The target was a class V aminotransferase from Litoreibacter.

Target sequence: MITPTKMTADISICAQPSARDVGLIHTLGFKSILCNRPDGEAIDQSLYEEMRQAAAYSGLKAAYLPIGQDGPTEADVEKLAELVRTLPRPILAYCETGDRCERLINAMMASEV

Starting minibinder: GEEEEEEDLREMEEVLEAFRRAAENPELLEEAERRYDELERRLRRRYRRRPGSRFSLVDFALRAAPLITAARKALLQ

Modelled complex:
Amino acid sequence: MITPTKMTADISICAQPSARDVGLIHTLGFKSILCNRPDGEAIDQSLYEEMRQAAAYSGLKAAYLPIGQDGPTEADVEKLAELVRTLPRPILAYCETGDRCERLINAMMASEV
Amino acid sequence: GEEEEEEDLREMEEVLEAFRRAAENPELLEEAERRYDELERRLRRRYRRRPGSRFSLVDFALRAAPLITAARKALLQ
Repeated sequence: MITPTKMTADISICAQPSARDVGLIHTLGFKSILCNRPDGEAIDQSLYEEMRQAAAYSGLKAAYLPIGQDGPTEADVEKLAELVRTLPRPILAYCETGDRCERLINAMMASEV
Repeated sequence: GEEEEEEDLREMEEVLEAFRRAAENPELLEEAERRYDELERRLRRRYRRRPGSRFSLVDFALRAAPLITAARKALLQ
């Protein structure tokens, strides 16, 4: 089940969805998914390539910006800002639980001052 | 082996059938999703080191997705 939490007008976050949920993500009105979870964190984790293929099938854009447990870095924030400018909106970002996505987005909003 | 793969393929079809029923009766959706998740975890562990496996987890997901979407829309009524 997908439970998005709205962070900005353009970005919501969630815990990692399954590739089976990408059609629902599209139906909820999202135009892009943003994977913030590095591949290989868990043995049973859906891989980014699986999510990318499901997104392409459903007409969503997908992007990969992996954020490690110690992140985000300043470089990650710069990359997020570019992705927000270029990806179709609204964007659904995910990691394992959403917490890293939240930290990343909060850091971007703080840097925009 | 081939017998294990055929049993896994049968289970995949059974889970897809559970989603077909859930598309017509959304009360069944949570159980179908639990069965999917358990099977996906097993398939991923069993086949992650077997290049050339006949299993496509993306294909499995794409077959399930429209049924999940239909069931979720009905629940939002």

All structures and binding outcomes here were predicted by computer, and none was measured.

The first mutant changed binder Ala64 to Trp. The alanine, on helix 3, only grazed the target's Arg20. Introducing tryptophan was predicted to lower binding sharply. No reliable bound arrangement emerged, perhaps because the large ring could not fit where a methyl group had been. The starting design remained the parent sequence, on which each mutant was built until a better one replaced it.

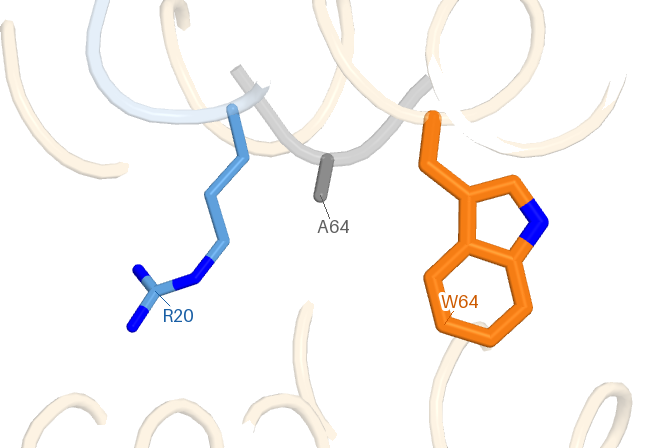
Binder Ala64 to Trp beside target Arg20, with the old side chain in gray, the new one in orange and the target's residue in blue. These views use one predicted model apiece and draw its polar contacts as dashes; the description keeps to bonds found in a majority of the models.

Next came Arg44 to Val together with Leu62 to Ser. On the binder's helix 2, Arg44 had hydrogen-bonded to the backbone of target Asp44 and Gln45 and formed a salt bridge with Glu50. On helix 3, Leu62 had rested against target Ala54 and Tyr57. What followed was a severe impairment of predicted binding. The complex could not be modelled with confidence, and either substitution might have been responsible.

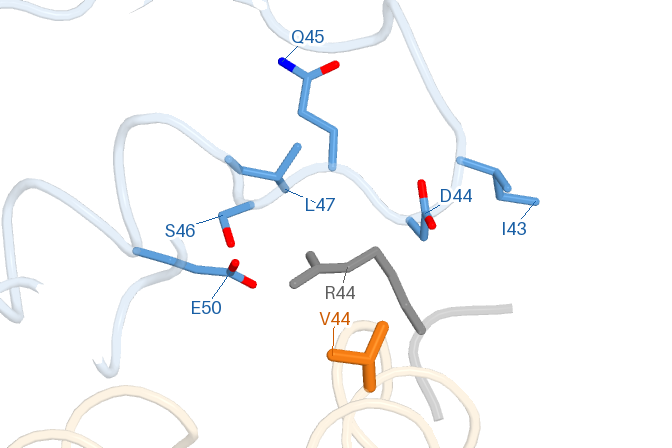
Binder Arg44 to Val, with target Ile43 through Leu47 and Glu50.

Glu40 to Ala removed a negative charge on helix 2 that lay near another, the target's Glu50. The mutation was a large loss for computed binding and left the binder's placement uncertain. Easing repulsion would ordinarily help, so the starting contacts did not explain this result.

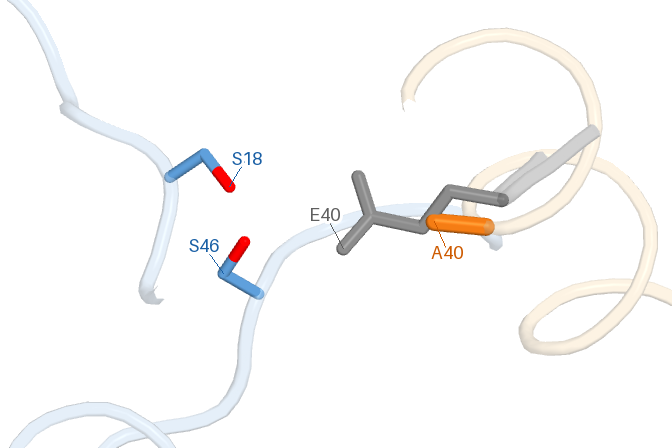
Binder Glu40 to Ala, with target Ser18 and Ser46.

Tyr36 to Glu replaced a helix 2 ring that lay against target Arg20. Modelled engagement fell far below that of the parent sequence, with no dependable structure for the complex. Glutamate can pair with arginine, but here a broad aromatic surface probably mattered more than an opposite charge.

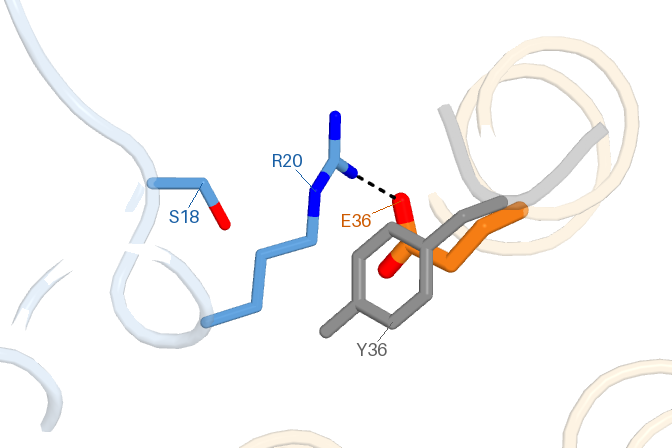
Binder Tyr36 to Glu, with target Ser18 and Arg20.

Thr69 to Lys altered a helix 3 residue that hydrogen-bonded to the backbone of target Leu24 and touched Thr27. Introducing lysine was expected to weaken binding greatly. The binder found no convincing position, possibly because a long, charged side chain was hard to accommodate so close to the target helix.

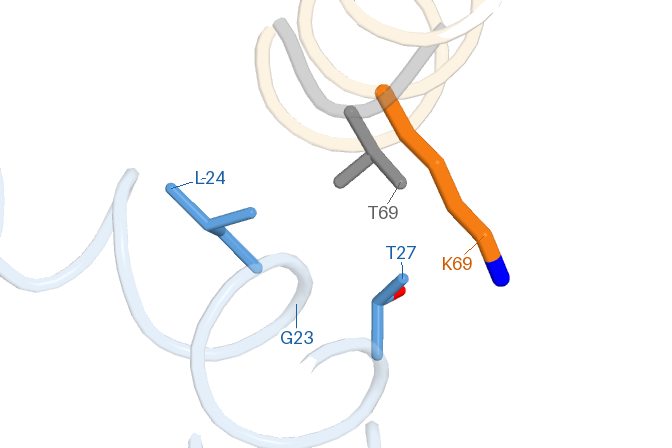
Binder Thr69 to Lys, with target Gly23, Leu24 and Thr27.

Another mutant combined Glu40 to Thr with Arg44 to His. Both original residues sat near target Glu50, and the arginine also held the target loop at Asp44 and Gln45. The predicted consequence was much poorer binding. The structure was too uncertain to reveal new contacts, and the two mutations' effects could not be separated.

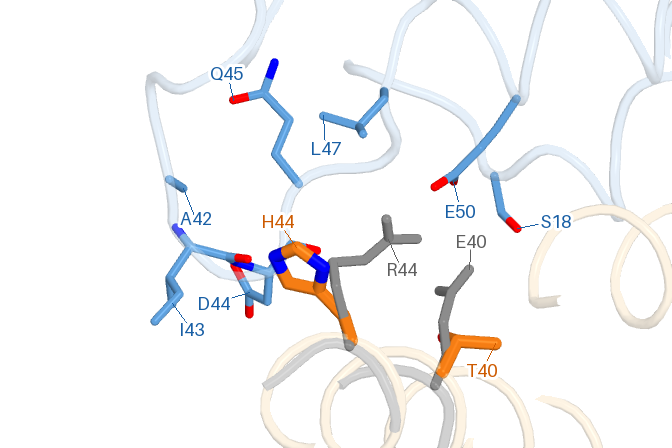
Binder Arg44 to His and Glu40 to Thr, overlaid on the parent's pose near target Ser18, Asp44, Gln45 and Glu50.

One position along helix 2, Arg45 to His changed a residue that only brushed target Ile43 and Asp44. It was binding-neutral in the prediction and was not kept. Histidine made no lasting target contact, and binder Arg48 lost touch with target Ile43, suggesting that these peripheral contacts contributed little in this design.

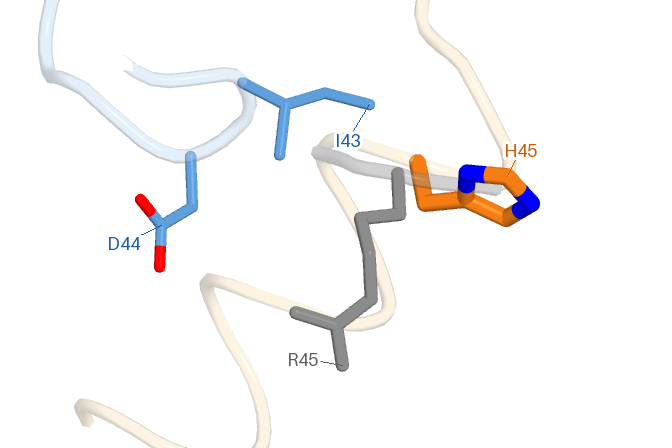
Binder Arg45 to His, with target Ile43 and Asp44.

On helix 3, Ile68 to Tyr replaced a branched side chain that leaned on target Arg20. Predicted engagement improved, and this mutant became the parent sequence. Tyrosine kept the Arg20 contact and also reached target Asp21 and Leu24, so its ring probably helped by covering more of that helix. Elsewhere, binder Glu40 gained a hydrogen bond to target Ser18, while binder Glu33 drew away from target Arg20 and the like-charged Asp21.

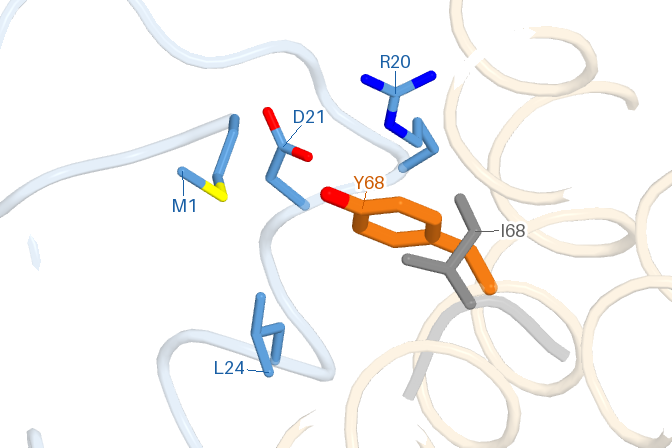
Binder Ile68 to Tyr, with target Met1, Arg20, Asp21 and Leu24.

With Tyr68 in place, Leu62 to Glu changed the binder residue facing target Ala54 and Tyr57. Introducing glutamate lowered computed binding steeply. It still touched Tyr57 but lost Ala54, while binder Arg44 picked up a contact with target Ser46. The likely cost was pulling a charge out of water and onto a largely nonpolar patch. The earlier mutant carrying Ser62 fitted the same preference for a hydrophobic residue.

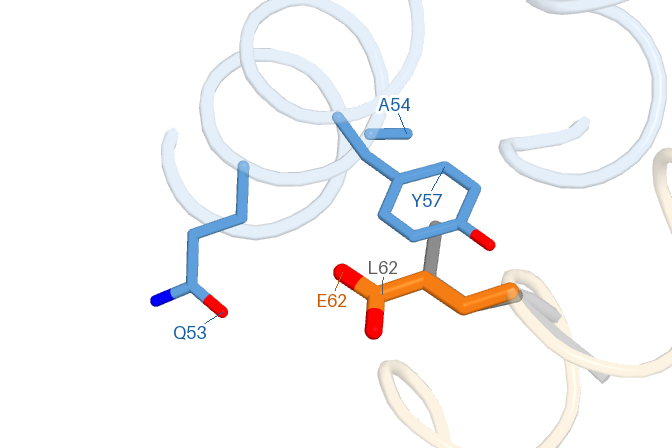
Binder Leu62 to Glu, with target Gln53, Ala54 and Tyr57.

Asp37 to Glu added one carbon to the helix 2 side chain that formed a salt bridge with target Arg20. What followed was impaired binding in the model. The bridge survived, but binder Glu40 lost its hydrogen bond to target Ser18. The longer acid may have fitted less neatly even though its charge was unchanged.

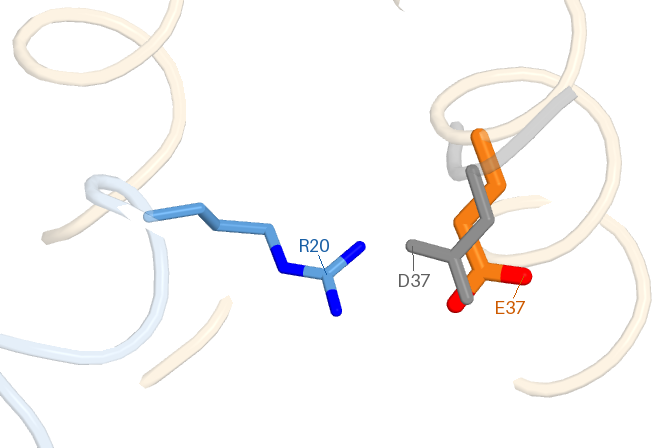
Binder Asp37 to Glu, with target Arg20.

Ala65 to Gln enlarged a small helix 3 residue that sat against target Arg20. The mutation was predicted to be neutral, so alanine stayed. Glutamine touched target Arg20, Val22 and Gly23, and hydrogen-bonded to Ser58 and the Gly23 backbone. Those gains may have been offset by the cost of burying a polar group and by the loss of the bond between binder Glu40 and target Ser18.

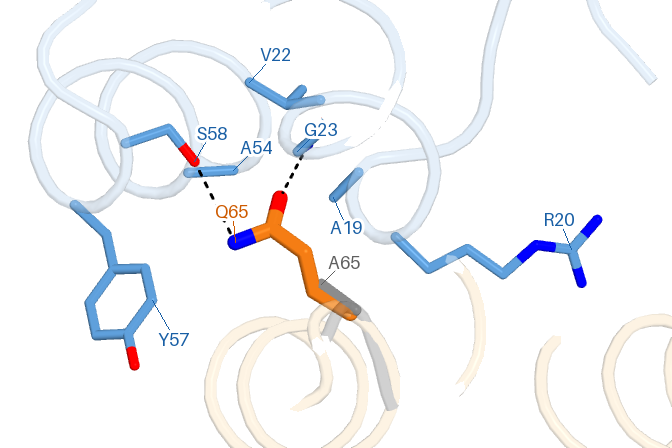
Binder Ala65 to Gln, with target residues including Arg20, Val22, Gly23 and Ser58.

Further along helix 3, Arg72 to Val shortened a side chain lying against target Met1 and Leu24. Computed engagement rose far above that of the parent sequence, and Val72 was carried forward. Valine kept both partners, probably suiting their nonpolar side chains better than a flexible, charged arginine had. Binder Glu33 also gained a hydrogen bond to the backbone of target Met1, while binder Tyr68 lost contact with target Asp21.

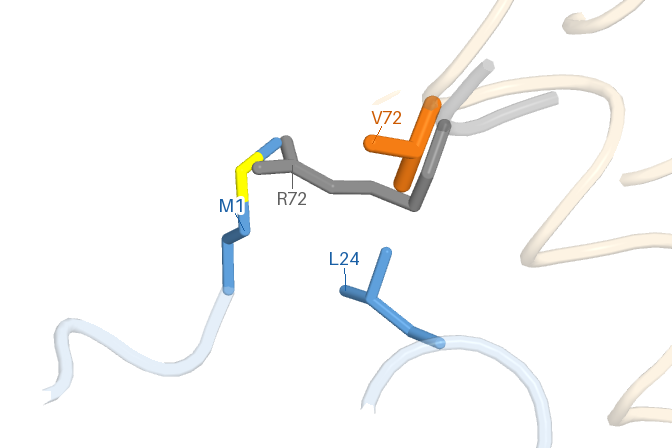
Binder Arg72 to Val, with target Met1 and Leu24.

Glu40 to Arg reversed the charge of the binder residue now hydrogen-bonded to target Ser18. Introducing arginine was predicted to reduce binding drastically. It left Ser18, formed a salt bridge with target Glu50, and hydrogen-bonded to Ser46 and the Asp44 backbone. Meanwhile, binder Arg44 lost part of its hold on that target loop. The neighboring arginines may have competed for the same site, making the new bonds a poor trade.

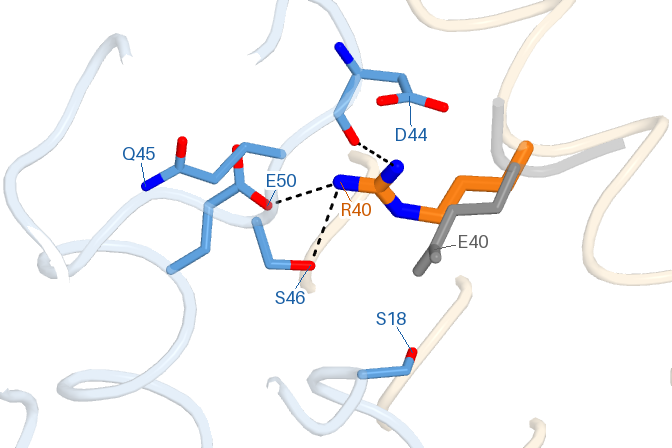
Binder Glu40 to Arg, with target Ser18, Asp44, Gln45, Ser46 and Glu50.

The next mutant paired Tyr68 to Phe with Lys73 to Ala. The binder's tyrosine had rested on target Arg20, and its lysine had just reached target Thr27. The result was a decline in expected binding. Phenylalanine touched target Met1, Arg20, Asp21 and Leu24, while alanine had no consistent partner. Binder Phe19 and Glu33 also engaged target Arg20. These added contacts did not explain the decline, which could have come from losing the hydroxyl, the lysine or both.

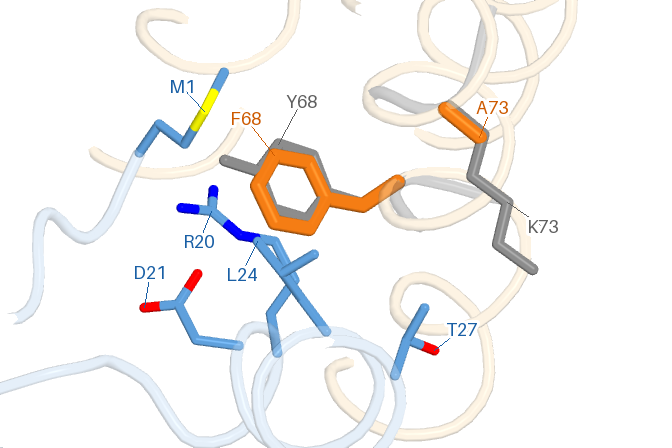
Binder Tyr68 to Phe and Lys73 to Ala, with target Met1, Arg20, Asp21, Leu24 and Thr27.

Tyr36 to Phe took the hydroxyl off the helix 2 ring beside target Arg20. This was neutral for modelled binding, and the parent sequence kept its tyrosine. Phenylalanine held the same contact, while binder Thr69 gained target Gly23 and binder Val58 lost target Gln53. Set beside the earlier glutamate result, this suggested that the ring was the useful part of Tyr36.

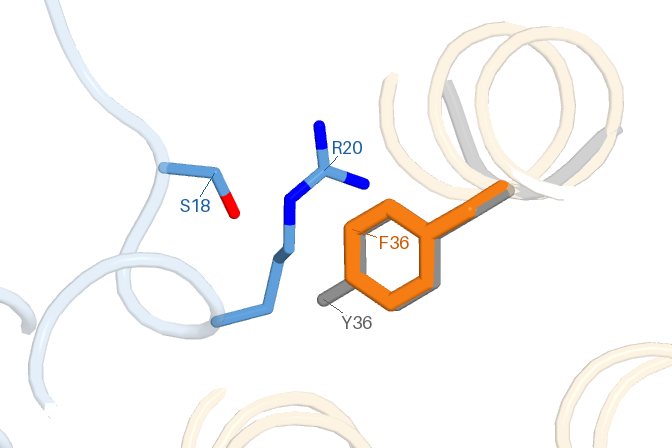
Binder Tyr36 to Phe, with target Ser18 and Arg20.

Ala64 to Gly and Tyr68 to Ala were then tried together. Both binder residues had faced target Arg20, the alanine lightly and the tyrosine closely. Predicted engagement was greatly reduced relative to the parent sequence. Gly64 made no stable contact and Ala68 scarcely reached Arg20. Binder Phe19 met that arginine, but binder Glu33 lost its bond to target Met1. Removing the ring and loosening the helix with glycine were both plausible causes.

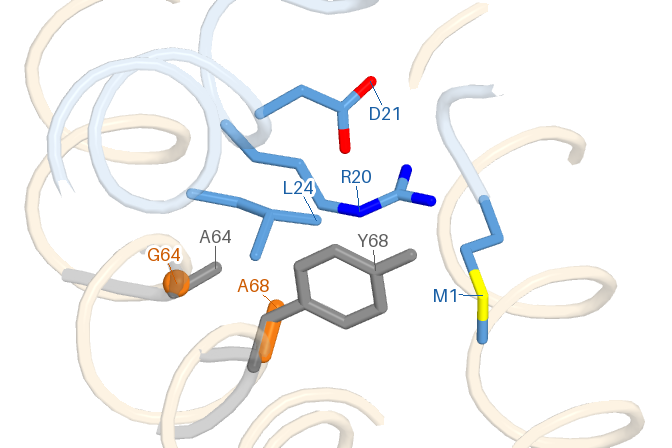
Binder Tyr68 to Ala and Ala64 to Gly, with target Met1, Arg20, Asp21 and Leu24.

Arg44 to Val returned, this time alongside Thr69 to Leu. The binder's arginine had hydrogen-bonded to target Asp44, Gln45 and Ser46 and paired with Glu50. Its threonine had bonded to the backbone of target Leu24 and touched Thr27. Introducing the pair raised predicted binding, and both entered the parent sequence.

Leu69 lay across target Gly23, Leu24 and Thr27, while Val44 touched only target Asp44. Nearby, binder Arg45 settled against that aspartate, and binder Arg48 reached target Leu47 and hydrogen-bonded to the Gln45 backbone. Leucine may have improved the nonpolar fit while these arginines took over the loop, though neither mutation was tested alone. The result also pointed toward Ser62 as the likelier problem in the earlier Val44 mutant.

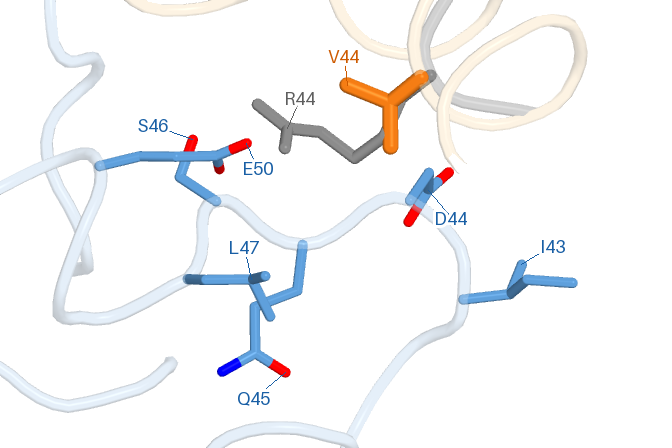
Binder Arg44 to Val, with target Ile43 through Leu47 and Glu50.

Arg41 to Tyr changed another helix 2 residue lying against target Asp44. What followed was weaker computed binding. Tyrosine kept that contact, but binder Val44 and Arg45 no longer packed against the aspartate. Binder Glu40 also lost its bond to target Ser18, although binder Glu33 gained a salt bridge with target Arg20. A flexible, positive side chain probably suited the acidic loop better than a rigid ring.

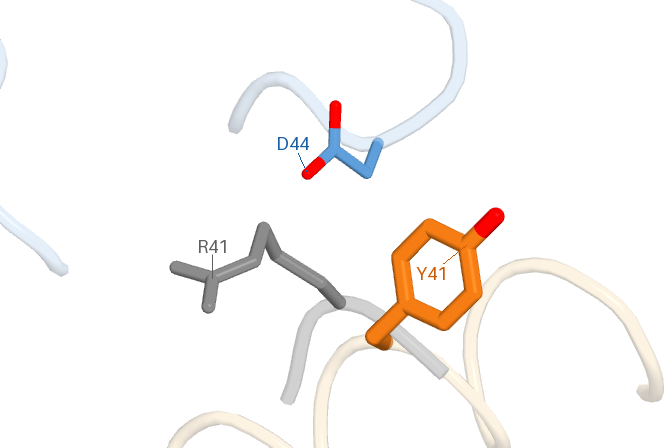
Binder Arg41 to Tyr, with target Asp44.

The best design overall therefore carried Arg44 to Val, Ile68 to Tyr, Thr69 to Leu and Arg72 to Val. It had a confidently modelled interface and was predicted to bind far better than the start.

Final minibinder: GEEEEEEDLREMEEVLEAFRRAAENPELLEEAERRYDELERRLVRRYRRRPGSRFSLVDFALRAAPLYLAAVKALLQ

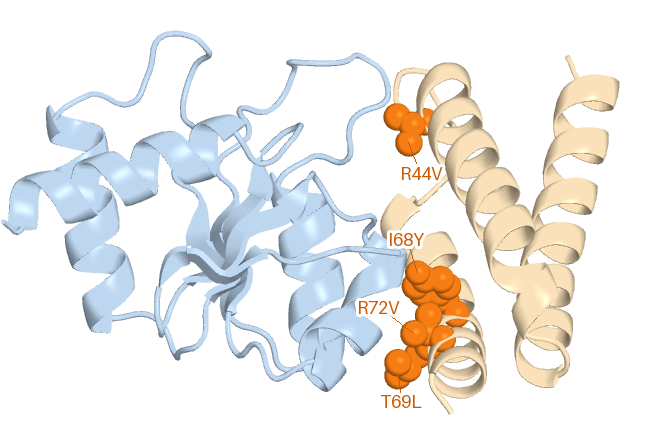
The whole final complex, with the target in pale blue, the binder in pale orange and the side chains that differ from the start as orange spheres.

Taken together, the predictions favored a binder that surrounded target Arg20. On the binder, that meant an aromatic ring at position 36, a short acid at 37 and tyrosine at 68, with alanines at 61 and 65 also touching the arginine. Position 65 tolerated glutamine, whereas 64 did best as alanine. Along the rest of helix 3, they favored nonpolar side chains: Leu62 against target Ala54 and Tyr57, Leu69 against target Gly23, Leu24 and Thr27, and especially Val72 against target Met1 and Leu24.

Toward the target's loops, the predictions favored more polar chemistry, with binder Glu40 bonding to target Ser18 and binder arginines at 41, 45 and 48 facing the acidic region around target Asp44 and Glu50. Binder position 44 could be valine, at least alongside Leu69. The changes to avoid were glutamate at 36 or 62, lysine at 69, bulky rings at 41 or 64, trimming 64 and 68 together, and replacing Glu40, even with a residue that offered new hydrogen bonds.